Scientist: An aspartate on one of the target's helices faces two arginines and an asparagine of this nanobody. The target is an HTH hxlR-type domain-containing protein from Pseudomonadota.

Target sequence: MSKLFDITLREDRVLLDLLGDKWTILVFGSLCDHQGRRRFNAIRRDISGISQKSLIQCLRRLERNGLVKRHVIDTAPLGVEYSFTELGRTLNEPVSSLLAWTAAYGGAVRAAQNAHDERISTFEQRDSRQSA

Starting nanobody: EVQLVESGGGLVQAGGSLRLSCAASGRTESIFRVGWFRQAPGKERTFVARINLLLGTTYYADSVKGRFTISRDNAKNTVYLQMNSLKPEDTAIYYCAAKDFSMYSDEYDYWGQGTQVTVSS

Predicted complex (target, then binder):
Amino acid sequence: MSKLFDITLREDRVLLDLLGDKWTILVFGSLCDHQGRRRFNAIRRDISGISQKSLIQCLRRLERNGLVKRHVIDTAPLGVEYSFTELGRTLNEPVSSLLAWTAAYGGAVRAAQNAHDERISTFEQRDSRQSA
Amino acid sequence: EVQLVESGGGLVQAGGSLRLSCAASGRTESIFRVGWFRQAPGKERTFVARINLLLGTTYYADSVKGRFTISRDNAKNTVYLQMNSLKPEDTAIYYCAAKDFSMYSDEYDYWGQGTQVTVSS
């Protein structure tokens, strides 16, 4: 039986939802850049536009799925740090493949977006004149 | 199978400026970090600057903060090191290095051959 159909089953959907979250890839990028380990506030600063709530939700999901580990750090001030688990490091390859796709085809996607937007804009102009 | 080629080195007077380039070719799609290192004669290679290509974040050695700026041009697949207010102590061979996102190691995966920077008094 095809593993593709197994991925669409309910028990595997949580993993697809995790990988489909836009913050997951950026959190992995932050951790990778710091030997797989980084303080919460530093991760937040690394990711432009992320709210504290969104980062908390992302990290809790990663922790629940065994992909990162949360550490309380005995520093002044007291801190929270996250690190890859061994299981979490196995996601580096799938994420890398996704990034490779975006690098290879991002230009084509942007061109398609622009073409679509120009077509819609032209249609809306013609429709507005016809209404007058 | 990534190749890195540095350019832009040379001789410059103290207080002057140079811009180094690191051009990447080959299978570069999963490169997420590019760094610059330098090695003075008889000394170990030391970190200068790095950029995270996914996040845009940059880091600098204390000795170059405020004088050096790392940047990128994604259209040309090139990373730059702008070096201002150069000092004789900046004299070294400068290497660029790249790290692949898919690799587990904390080590850089690819290295260029280096470009000489010489700062005279």

Colleague: That is the target's Asp33, numbering sequentially along each chain. Every structure and every verdict on binding here is computed, not measured.

Scientist: Tell me whether Phe32→Leu in CDR1 leaves predicted binding better or worse than at the start.

Colleague: Better, so it becomes the running best. Phenylalanine lies against the target's Cys32 and Asp33, while leucine meets only Cys32. That change in contact doesn't explain the gain.

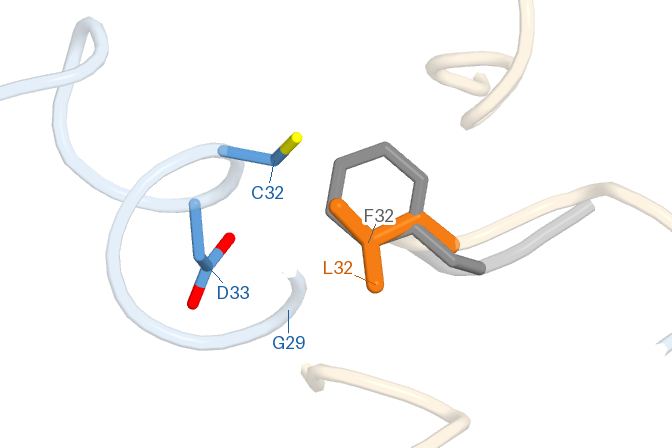
Phe32→Leu beside the target's Cys32 and Asp33, with the old side chain gray, the new one orange and target residues blue. These views use one predicted model apiece and draw its polar contacts as dashes; only those that persist from model to model count as bonds in the text.

Scientist: Is the binder predicted to bind better with Met103→Leu in CDR3?

Colleague: No, worse. Both side chains only graze the target's Asn92, and the binder's Tyr104 gains packing there, so the contacts offer no clear cause.

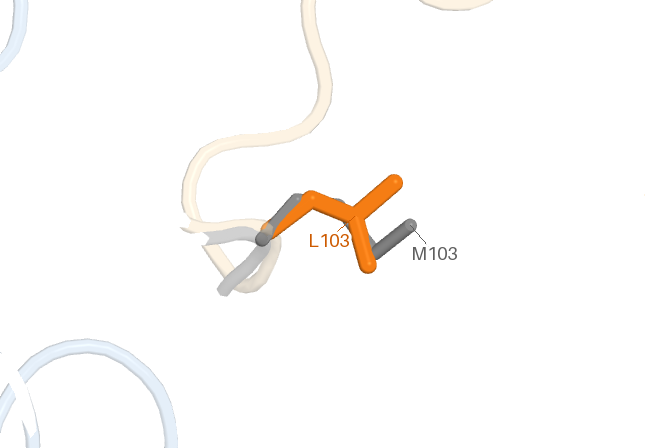
Met103→Leu, with no target residue near enough to draw.

Scientist: Should Phe101→Leu in CDR3 keep, gain or lose binding?

Colleague: It is likely to lose a great deal. The ring covers the target's Phe28, Cys32, Asn92, Val95, Ser96 and Leu99. Leucine gives up Leu99 and trades packing on Asn92 for a backbone hydrogen bond. It probably fills this largely nonpolar patch less fully.

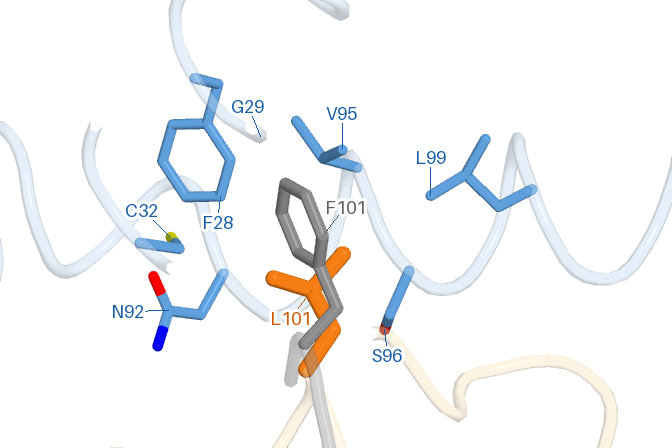
Phe101→Leu among the target's Phe28, Cys32, Asn92, Val95, Ser96 and Leu99.

Scientist: Does Ser102→Lys in CDR3 make a better binder in the predictions?

Colleague: Yes, and it joins Leu32 in the running best. Serine brushes the target's Asn92, Glu93 and Ser96, and lysine merely brushes Cys32 and Asn92. But the binder's Lys99 now hydrogen-bonds to the backbone of the target's Cys32, and Met103 settles against Phe28 and Cys32. Although the binder's Glu29 leaves the target's Ala103, the loop may be better seated.

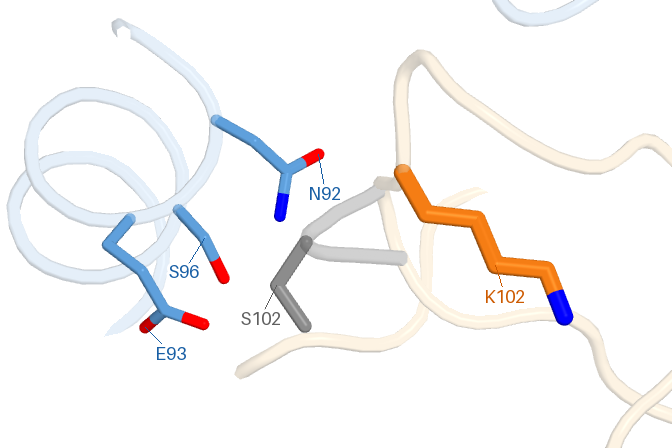
Ser102→Lys near the target's Asn92, Glu93 and Ser96.

Scientist: Tell me whether going back, Leu32→Phe, is predicted to be better or worse than the running best.

Colleague: Far worse. The ring regains the target's Asp33, but the binder loses the new Lys99 hydrogen bond and Met103's packing on the target's Phe28 and Cys32. In this background, the ring may disturb CDR3.

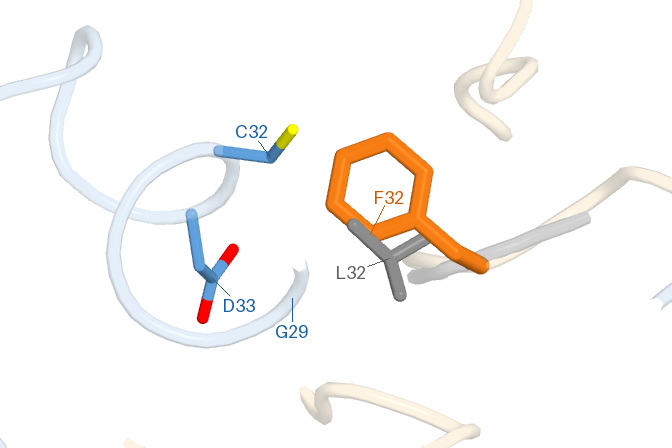
Leu32→Phe beside the target's Gly29, Cys32 and Asp33.

Scientist: Does modelled binding improve with Leu54→Ile in CDR2?

Colleague: No, it is far worse, and no reliable complex emerges. Leucine rests on the target's Leu26 and Leu99. Isoleucine is similarly hydrophobic but branches nearer the backbone, so shape is the likely problem.

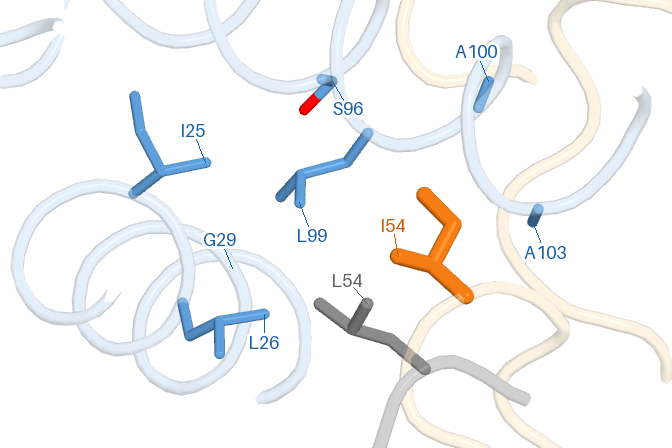
Leu54→Ile near the target's Ile25, Leu26 and Leu99.

Scientist: Is the Leu55→Arg mutant, also in CDR2, expected to keep, gain or lose binding?

Colleague: To lose it badly, with no trustworthy placement on the target. Leucine sits against the target's Leu26 and Ser30, where a long, charged side chain is presumably a poor substitute.

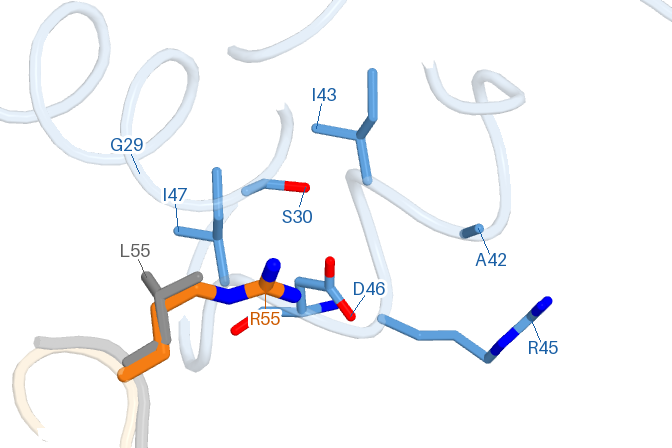
Leu55→Arg, laid onto the earlier design's pose, near the target's Ser30, Arg45 and Asp46.

Scientist: Does Met103→Trp give a better predicted binder?

Colleague: No, a worse one. Methionine now nestles among the target's Phe28, Cys32, Phe84, Arg89, Leu91, Asn92 and Val95, with a backbone hydrogen bond to Asn92. Tryptophan loses that bond, along with Phe28, Leu91 and Val95. The binder's Phe101 gains contacts, but its Lys99 bond goes. A flexible chain seems to fit better than a rigid double ring.

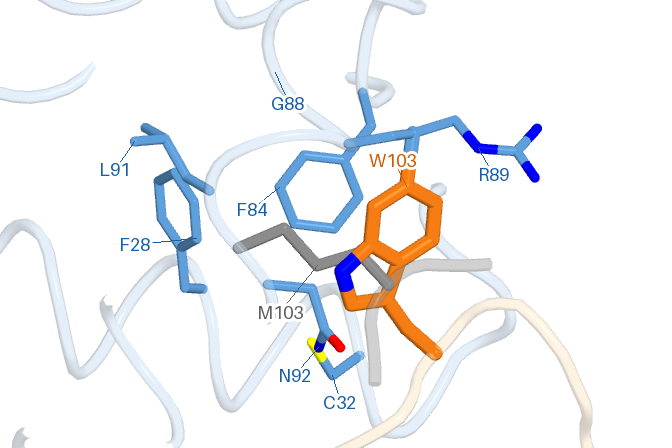
Met103→Trp among the target's Phe28, Cys32, Phe84, Arg89, Leu91 and Asn92.

Scientist: Tell me whether Leu55→Ile comes out better or worse in the modelling.

Colleague: Far worse, with no dependable binding arrangement. Isoleucine stays nonpolar, so arginine's charge cannot be the whole story here. The fit against the target's Leu26 and Ser30 may require leucine's shape.

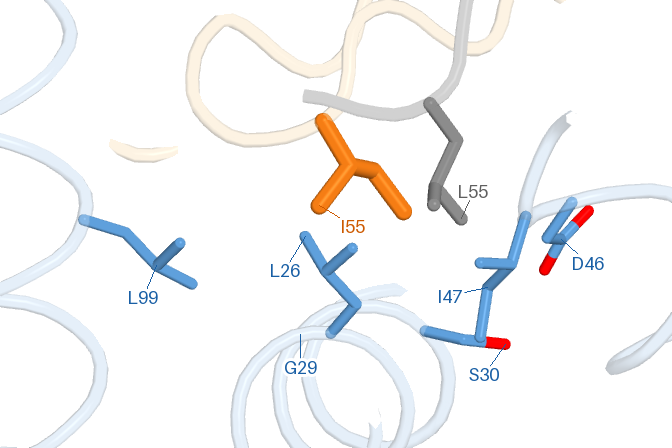
Leu55→Ile near the target's Leu26, Ser30 and Asp46.

Scientist: Is binding predicted to be better with Met103→Phe?

Colleague: No, far worse. Methionine's broad contact shrinks to a glancing touch on the target's Asn92, and the binder's Lys99 bond disappears. New packing by the binder's Ser30 and Tyr104 apparently cannot compensate. Leucine and both aromatics fall short, which suggests a preference for a slender, unbranched chain.

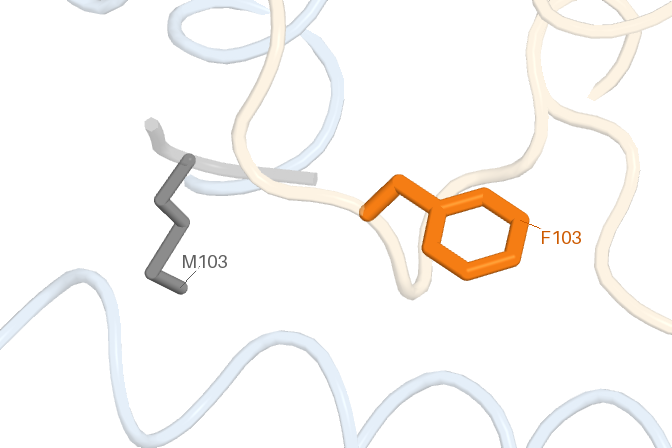
Met103→Phe, with the old binder laid onto the new pose and no target residue close enough to draw.

Scientist: Would you expect Asp100→Lys in CDR3 to keep, gain or lose binding?

Colleague: It is likely to gain, and the running best now carries it alongside Leu32 and Lys102. Neither side chain contacts the target steadily. The binder's Ser30 and Leu54 pick up the target's Leu99 and Ile25, respectively, while its Glu29 and Met103 let go of Ala100 and Val95. Reversing the charge might alter the loop or longer-range attraction, but the contacts don't settle it.

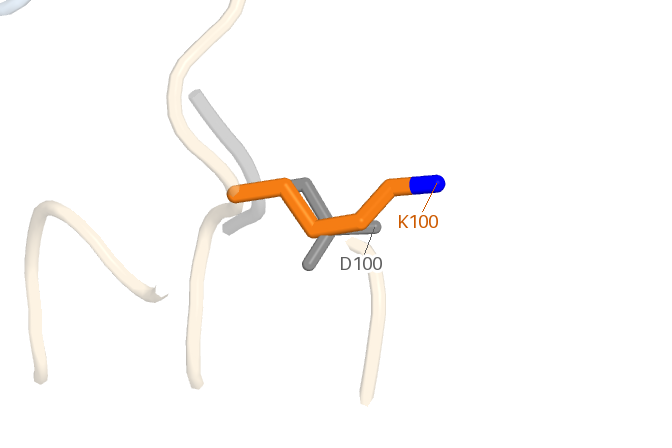
Asp100→Lys, with no target residue within drawing range.

Scientist: Does Arg50→Tyr in CDR2 make this a better binder, as computed?

Colleague: No, a worse one. Arginine hydrogen-bonds to the backbone of the target's Asp33, whereas tyrosine only leans against that residue. Losing both the bond and a positive charge beside an acid plausibly accounts for it.

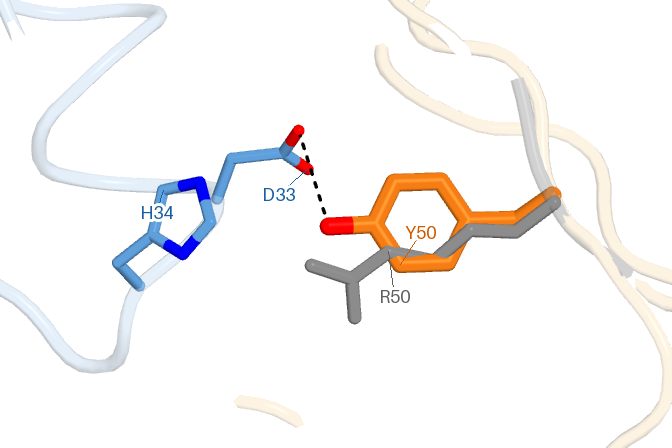
Arg50→Tyr beside the target's Asp33 and His34.

Scientist: Tell me whether Phe101→Tyr is predicted to help or hurt.

Colleague: It hurts greatly. The ring keeps the target's Phe28, Cys32, Ser96 and Leu99, but loses Val95 and a backbone hydrogen bond to Ser96. Other contacts shift, and the binder's Lys99 bond goes. The added hydroxyl is probably hard to accommodate in this nonpolar patch.

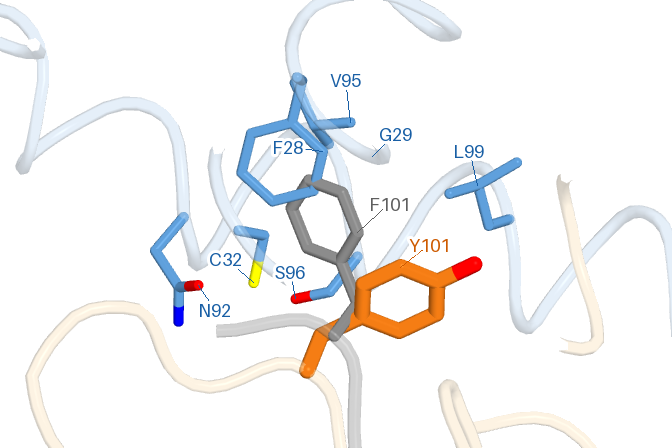
Phe101→Tyr among the target's Phe28, Cys32, Val95, Ser96 and Leu99.

Scientist: Does the binder do better with Leu55→Pro in the predictions?

Colleague: No, far worse, and its position on the target becomes uncertain. Proline is shorter than leucine and constrains the backbone, so it may miss the target's Leu26 and Ser30 or distort the loop.

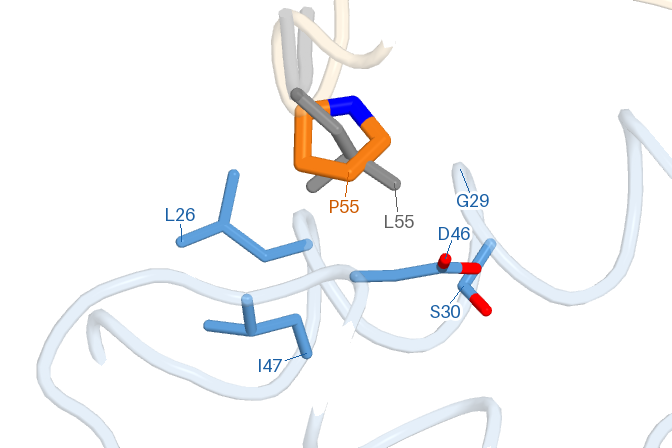
Leu55→Pro near the target's Leu26, Gly29 and Ser30.

Scientist: With Lys100 present, is Leu32→Phe expected to keep, gain or lose binding?

Colleague: Likely to keep it, so Leu32 stays. Leucine here touches the target's Cys32 and Asp33, and phenylalanine adds Gly29. The binder's Lys99 bond is lost again, while its Tyr59 gains one to the target's Asp46. Leucine's advantage therefore seems to depend on the surrounding sequence, and the Lys99 bond looks dispensable here.

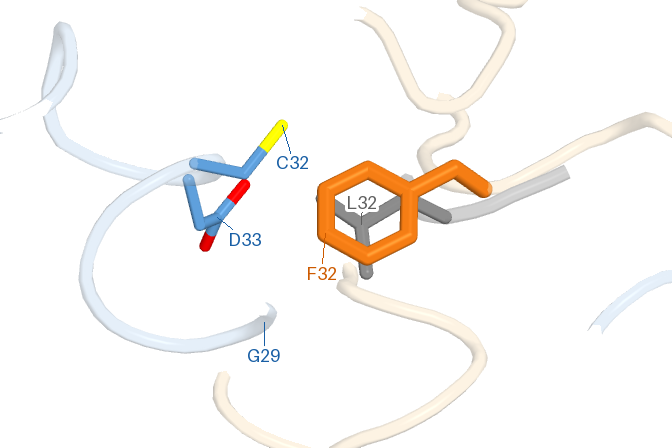
Leu32→Phe in the Lys100 background, beside the target's Gly29, Cys32 and Asp33.

Scientist: Does Asp106→Ser in CDR3 make a better predicted binder?

Colleague: No, it's about the same, and Asp106 remains. Aspartate rests against the target's Gln35 and serine hardly reaches it, so that contact probably contributes little.

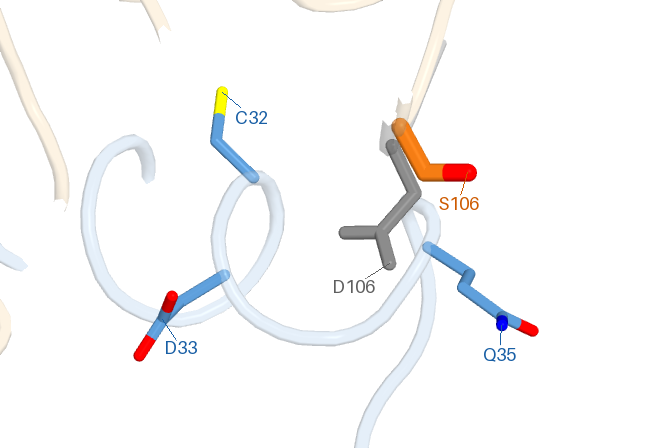
Asp106→Ser near the target's Gln35.

Scientist: Tell me whether Thr28→Leu in CDR1 leaves modelled binding better or worse.

Colleague: Neither; it looks about equal, and Thr28 is retained. Threonine skims the target's Ala100 and Ala104, while leucine makes firmer contact with Ala104. That small nonpolar addition seems to buy little.

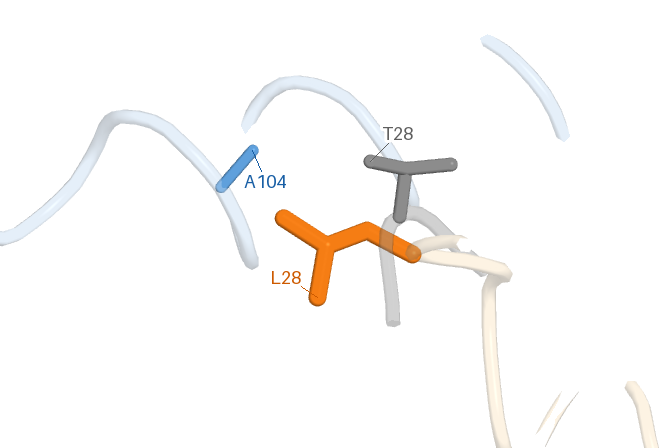
Thr28→Leu beside the target's Ala104.

Scientist: Which design is best overall?

Colleague: The one with Phe32→Leu, Asp100→Lys and Ser102→Lys. It is predicted to bind far better than the start, with a confidently modelled interface.

Final nanobody: EVQLVESGGGLVQAGGSLRLSCAASGRTESILRVGWFRQAPGKERTFVARINLLLGTTYYADSVKGRFTISRDNAKNTVYLQMNSLKPEDTAIYYCAAKKFKMYSDEYDYWGQGTQVTVSS

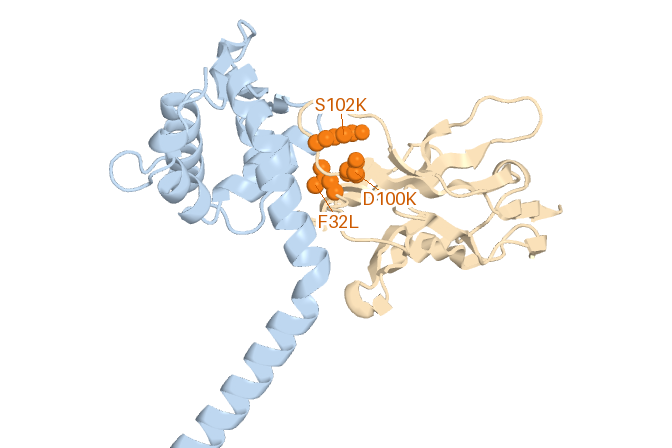
The final complex, with the target pale blue, the binder pale orange and side chains that differ from the start as orange spheres.

Scientist: What does this target want from a binder?

Colleague: The predictions favor closely fitted nonpolar side chains against its helices. The binder's Phe101 covers the target's Phe28, Cys32, Val95 and Leu99, and its flexible Met103 reaches Phe84 and Leu91. Its Leu54 and Leu55 flank the target's Leu26.

The target's Asp33 appears to want hydrogen-bond donors and positive charge. Among these, only the binder's Arg50 is tested by mutation, but its Arg33 forms a salt bridge there and Asn52 a hydrogen bond. Nearby, the binder's Tyr59 bonds to the target's His34 and Arg38.

The predictions also favor lysines at binder positions 100 and 102, probably for indirect reasons, and leucine at 32 in some backgrounds. The mutations at 28 and 106 matter little. They argue against tyrosine at 50, leucine or tyrosine at 101, leucine or aromatics at 103, and replacing either CDR2 leucine, even with isoleucine.